Scientist: What is the target?

Colleague: A hemerythrin-like domain-containing protein from Micromonosporaceae, possibly just one domain of it. The site spans several helices, with many charged side chains and some hydrophobic ones. Every structure and outcome we discuss is predicted by a model, not measured.

Scientist: Here is the target sequence: MNAVTAITADHRVLEALFGRLQKGEGEPAEVLAEIKARLLAHSVAEEEHVYPLLVREEPGEKPAVHHGVAEHREAEEKLAAAEKALGTNGFDRACQDLVDAVSHHVREEEDGILRALAEATPAALLDAAGDAFEQRRATELAGHGYTA

And the starting binder, a 94-residue minibinder: SEAERAEARADFLIALYFVGFDDEDDLGLLEYIVDRLSARIAEIEAQLAELDDGEGSDAERAELERLLAQLKRRRRRFRRFRDELARRIARARQ

Predicted structure:
């Protein structure tokens, strides 16, 4: 599976979990813990296997790559704020801030980084990076007790 | 095994990618990757210590030990790339 397809599919999984959080489906602490694990696994796999590939294949995209890493850091800050707000009046706002930050990152990445990656990268290399992304993500998720 | 071959391919790809890294922002990304790996390694080490103090299963311990070894190897690789890039940047400034 090429990296664009793999990353895009995982974005839909994250969006579904955000929907559960916003609808109050399930235990908020458990839904948030799964979002944390899946967001971390997604981010580390991109940073280790996908963003470096784009830097190599299309150096003009370095600013977009480093902006994407900064957005990963912002999402982590919003996640930590939501964790701290659990059980308080501020929880719904903190969750909305998290969802807004990640949703912005997802759309920007799909419209920018992923399009550039698909255009610049030979198909075989894009497939190899997709396999590496999936393996790294699956390893991280298993370490948290989740299936890929 | 297929898992070992997949890991070897991923390791080769990582080495290939870092040919394109050449500046302070790229160095910052390598440092960030190393920091994330270090934090995860510390979490797993703490989990292993709790299993040693309690009644954890042998299978659970073995799985965490395998993961720990994988992450330590990966951190060692990224540390090498970080150090190499830092040296290249320093030389380019001379």
């Amino acid at each position: 599976m090429n990296a664009v397809t793999a990353i895009t599919a995982d974005h839909r999984v994250l969006e579904a979990l955000f929907g559960r959080l916003q609808k109050g489906e399930g235990e908020p602490a458990e839904v948030l813990a799964e979002i944390k694990a899946r967001l971390l696994a997604h981010s580390v796999a991109e940073e280790e296997h996908v963003y470096p590939l784009l830097v190599r294949e299309e150096p003009g995209e370095k600013p977009a790559v480093h902006h994407g890493v900064a957005e990963h850091r912002e999402a982590e800050e919003k996640l930590a704020a939501a964790e701290k707000a659990l059980g308080t009046n501020g929880f719904d706002r903190a969750c909305q801030d998290l969802v807004d930050a990640v949703s912005h990152h997802v759309r920007e990445e799909e419209d920018g980084i992923l399009r550039a990656l698909a255009e610049a990268t030979p198909a075989a290399l894009l497939d190899a990076a997709g396999d590496a992304f999936e393996q790294r993500r699956a390893t991280e998720l298993a370490g948290h007790g989740y299936t890929a | 095994s297929e898992a070992e071959r997949a890991e070897a391919r991923a390791d080769f790809l990582i080495a290939l990618y870092f040919v394109g890294f050449d500046d302070e922002d790229d160095l910052g990304l390598l440092e960030y990757i190393v920091d994330r790996l270090s934090a995860r390694i510390a979490e797993i080490e703490a989990q292993l210590a709790e299993l040693d103090d309690g009644e954890g299963s042998d299978a659970e311990r073995a799985e965490l030990e395998r993961l720990l070894a994988q992450l330590k190897r990966r951190r060692r690789r990224f540390r090498r790339f970080r150090d190499e890039l830092a040296r290249r940047i320093a030389r380019a400034r001379q």

The first round is Y32R, in binder helix 2. Tyr32 lies against the target's Glu47, Val69 and Arg73 and hydrogen-bonds to Glu76. What happens?

Colleague: The swap is predicted to improve binding, so it enters the working design. Arg32 forms salt bridges with both glutamates, which probably outweighs having the target's positive Arg73 nearby.

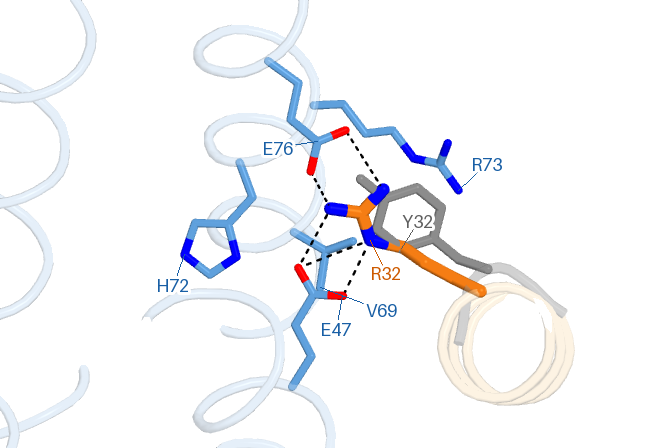
Y32R beside target Glu47, Val69, His72, Arg73 and Glu76, with the old side chain gray, the new one orange and target residues blue. These views use one predicted model apiece and draw its polar contacts as dashes; some don't hold up in repeat predictions, and the text doesn't count them.

Scientist: And L67I, in helix 3? Leu67 only grazes the target's Thr139 and Ala142.

Colleague: Predicted binding is about the same, so leucine stays. Isoleucine grazes the same residues, and such marginal contact probably makes the branching unimportant.

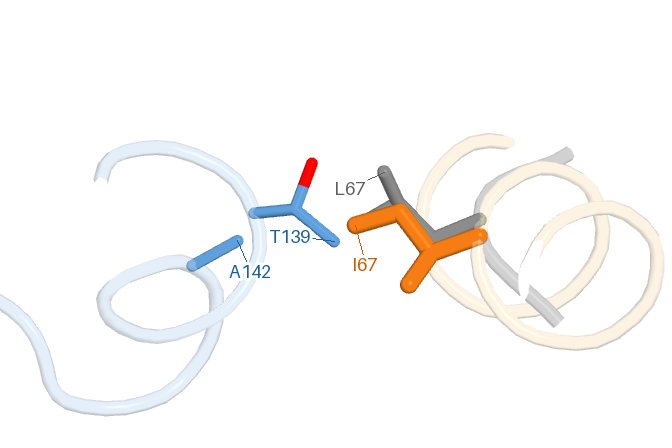
L67I with target Thr139 and Ala142.

Scientist: Next is L16K/Y17T, in helix 1. Leu16 rests on the target's Arg56, and Tyr17 on His49, Pro52 and Leu53.

Colleague: Together they are predicted to impair binding severely, leaving no reliable placement for the binder. Lysine might repel Arg56, and threonine covers much less surface than tyrosine, but we can't separate their effects.

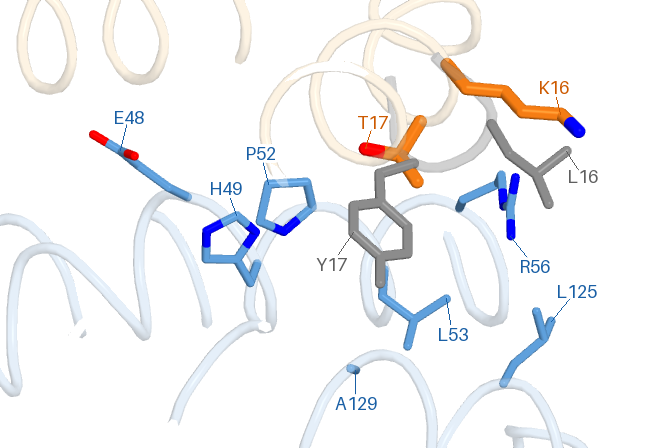
L16K/Y17T with target Glu48, His49, Pro52, Leu53, Arg56, Leu125 and Ala129.

Scientist: What about I14R? Ile14, also in helix 1, touches the target's His49.

Colleague: It is predicted to leave binding essentially unchanged and isn't kept. Arg14 finds no consistent partner, suggesting that isoleucine's contact contributes little.

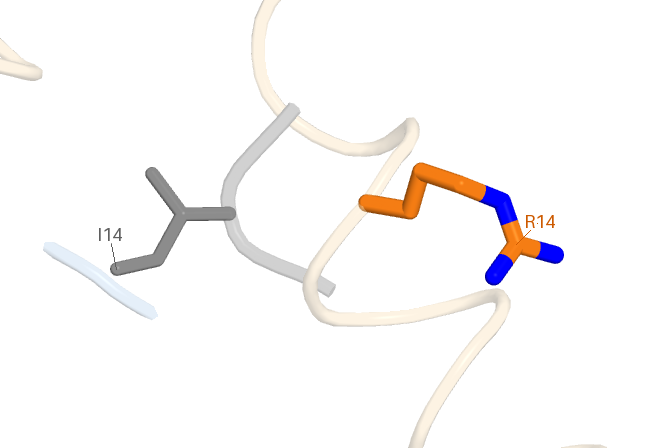
I14R, with the old binder overlaid on the new pose and no target residue near enough to draw.

Scientist: Then R40L, in helix 2. The binder's Arg40 hydrogen-bonds to the target backbone at Thr139 and Ala142 and leans on Glu140.

Colleague: Again, little change is predicted, and arginine stays. Leucine sits against Thr139 and Glu140, while the binder's Gln47 gains a hydrogen bond to the target backbone at Gly143. Those contacts may compensate, or arginine's bonds may be worth little.

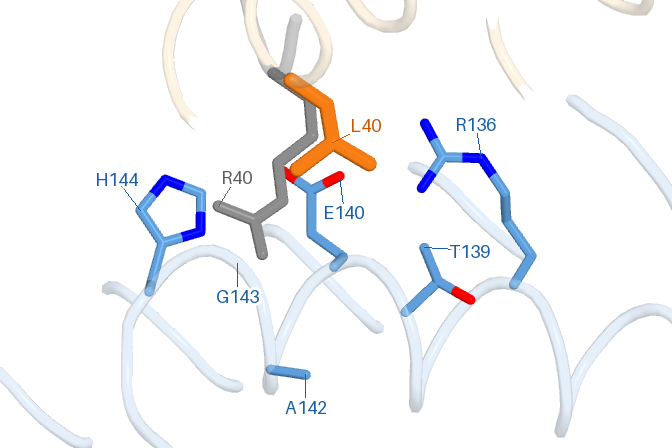
R40L with target Arg136, Thr139, Glu140, Ala142, Gly143 and His144.

Scientist: How does F21A fare? Phe21, in the loop after helix 1, covers the target's Pro52 and Val55.

Colleague: It is predicted to impair binding sharply. Alanine makes no lasting contact, and the binder's Tyr17 loses the target's His49 and Leu53. The ring probably both covers a hydrophobic patch and keeps nearby residues seated.

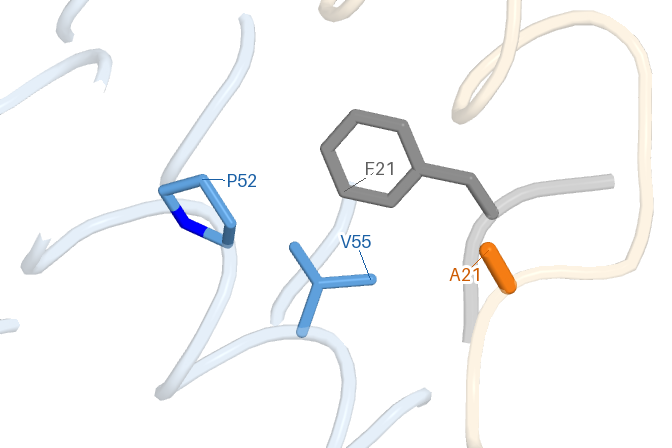
F21A with target Pro52 and Val55.

Scientist: And F21M/D23W? That replaces the same ring, plus the loop's Asp23, which forms a salt bridge with the target's Lys62.

Colleague: The pair is predicted to impair binding greatly. The binder shifts, and neither new residue keeps a steady contact. Flexible methionine may substitute poorly for a flat ring, and tryptophan lacks aspartate's charge; either or both could be responsible.

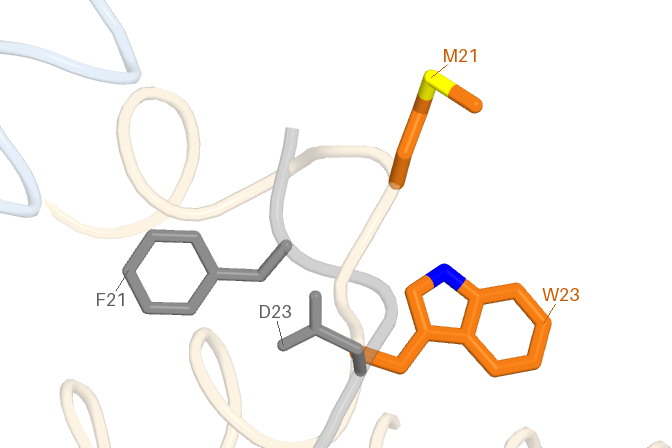
F21M/D23W, with the old binder overlaid on the new pose and no target residue near enough to draw.

Scientist: Now R36L, in helix 2. Arg36 hydrogen-bonds to the target's Ser43, lies on Val44 and makes salt bridges with Glu47 and Glu76.

Colleague: This swap alone is predicted to impair binding severely, and no dependable pose emerges. Leucine could suit the valine, but it offers neither charge nor a side-chain hydrogen bond, so those polar contacts probably anchor the helix.

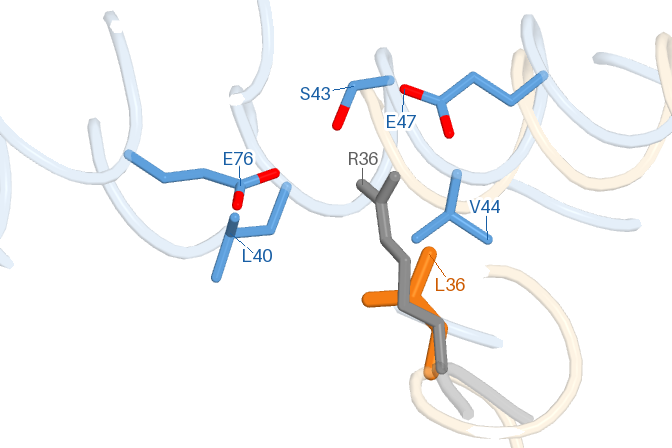
R36L overlaid on the earlier pose, with target Leu40, Ser43, Val44, Glu47 and Glu76.

Scientist: What of E43N? The binder's Glu43, further along helix 2, has no regular partner on the target.

Colleague: Binding is predicted to hold about level, so glutamate remains. Asparagine finds no partner either. The binder's Arg40 trades its backbone bonds for contacts with the target's Glu140 and His144, apparently at no net cost.

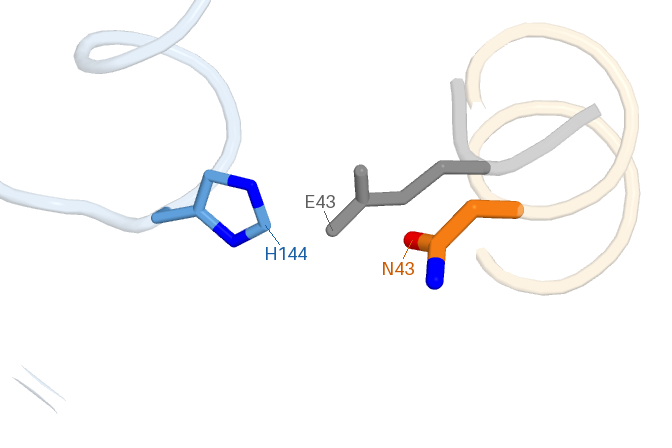
E43N with target His144.

Scientist: Next, D26Y, early in helix 2. Asp26 has a salt bridge with the target's Lys62 and a hydrogen bond to His66.

Colleague: Tyrosine is predicted to impair binding by a wide margin. It lies against Val55 and Lys62, but both polar bonds disappear, and the binder's Leu29 loses His66. A small acid seems to suit this spot much better than a bulky ring.

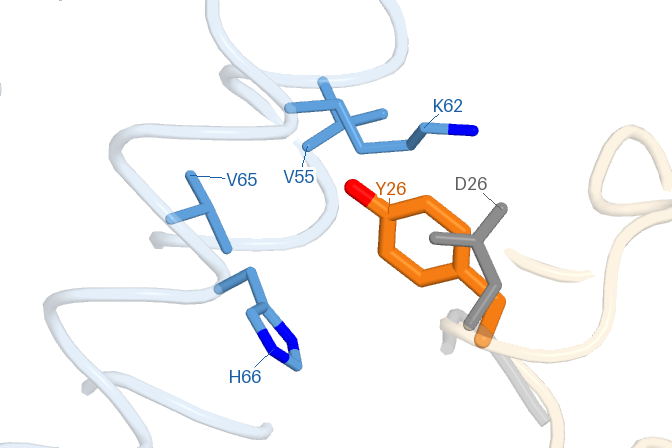
D26Y with target Val55, Lys62, Val65 and His66.

Scientist: And D22W/R74Q? The loop's Asp22 pairs with the target's Lys62. Arg74, in helix 3, pairs with the target's Glu48 and hydrogen-bonds to His49, close to the like-charged Arg136.

Colleague: The combination is predicted to impair binding heavily, with no trustworthy pose. Losing salt bridges in separate parts of the interface is a plausible cause, though neither swap can be singled out.

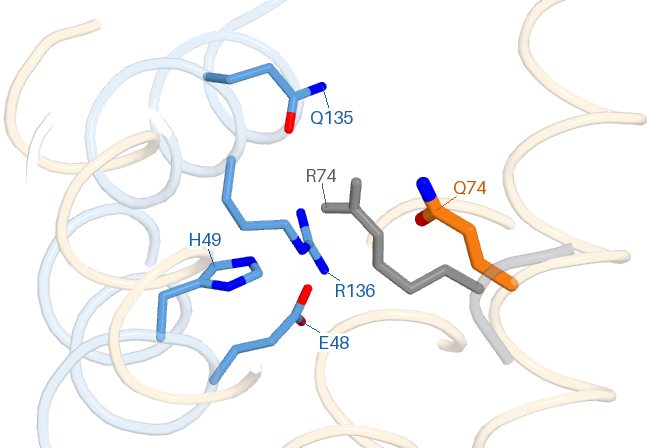
R74Q overlaid on the earlier pose, with target Glu48, His49, Gln135 and Arg136.

Scientist: How about F18H, in helix 1? In the working design, Phe18 has no steady contact with the target.

Colleague: The prediction is roughly neutral, and phenylalanine stays. Histidine makes no steady contact either, which may be why a more polar ring is tolerated.

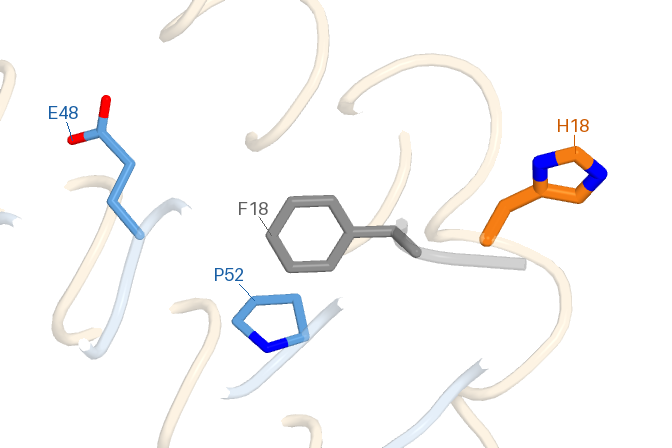
F18H with target Glu48 and Pro52.

Scientist: Then F21G, at the loop ring that sits on the target's Pro52 and Val55?

Colleague: That is predicted to impair binding drastically, and the binder has no convincing position. Glycine removes the side chain and may loosen the loop. Together with the alanine result, it suggests this patch needs substantial hydrophobic cover.

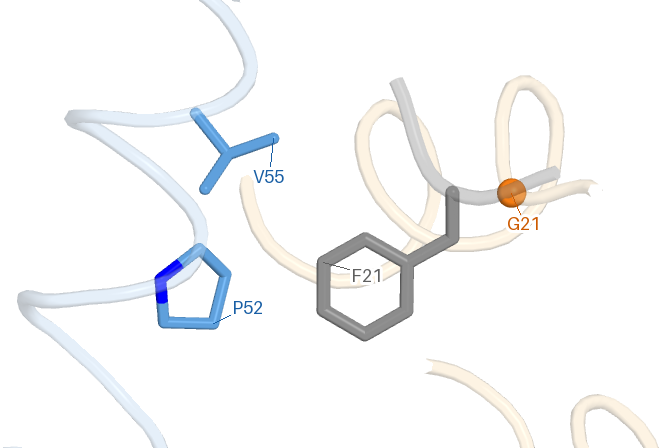
F21G with target Pro52 and Val55.

Scientist: What about G20A/Q70Y? Gly20, ending helix 1, makes a backbone hydrogen bond to the target's Lys62. Gln70, in helix 3, just brushes the target's Gln135 and Thr139.

Colleague: These swaps are predicted to improve binding, and both join the working design. Ala20 touches the target's Arg56, and Tyr70 lies against Arg136 and Thr139. Meanwhile, the binder's Leu16 loses Arg56 and its Tyr17 loses His49. Alanine may steady the helix end and tyrosine may add useful packing, but the credit belongs to the pair.

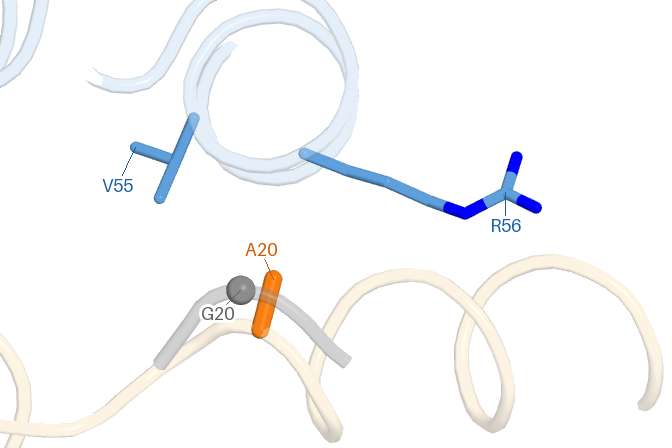
G20A with target Val55 and Arg56.

Scientist: And D23E/R36L? Asp23 still pairs with the target's Lys62, and Arg36 with Ser43, Val44, Glu47 and Glu76.

Colleague: They are predicted to impair binding greatly. The binder adopts a different pose, in which neither new residue holds a contact. R36L was already very damaging alone, so this says little about the longer acid at position 23.

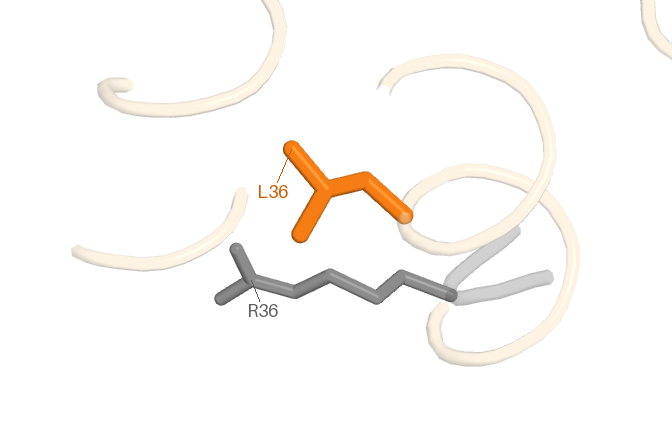
R36L, with the old binder overlaid on the new pose and no target residue near enough to draw.

Scientist: Which design comes out best overall?

Colleague: The one carrying G20A/Y32R/Q70Y. Its modelled interface is confident, and it is predicted to bind far better than the start.

Its sequence is: SEAERAEARADFLIALYFVAFDDEDDLGLLERIVDRLSARIAEIEAQLAELDDGEGSDAERAELERLLAYLKRRRRRFRRFRDELARRIARARQ

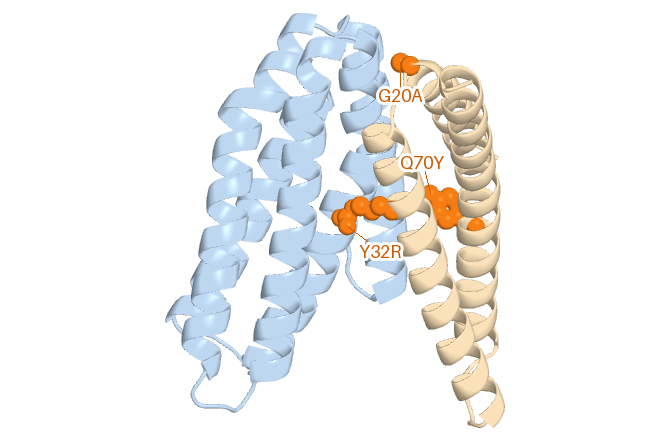
The final complex, with the target pale blue, the binder pale orange and side chains that differ from the start as orange spheres.

Scientist: So what does this target want from a binder?

Colleague: The predictions favor arginines at binder positions 32 and 36, facing the target's Glu47 and Glu76. They favor a small acid at 26 for the target's Lys62 and His66, and a large hydrophobic ring at 21 over its Pro52 and Val55.

Binder Ala20 and Tyr70 are favored as a pair. Leu16, Tyr17, Asp22, Asp23 and Arg74 look worth keeping, though they change only in combinations. Binder positions 14, 18, 40, 43 and 67 each tolerate the one alternative tried. Above all, the predictions argue against shrinking Phe21 or trading the charges of Asp26 and Arg36 for uncharged bulk.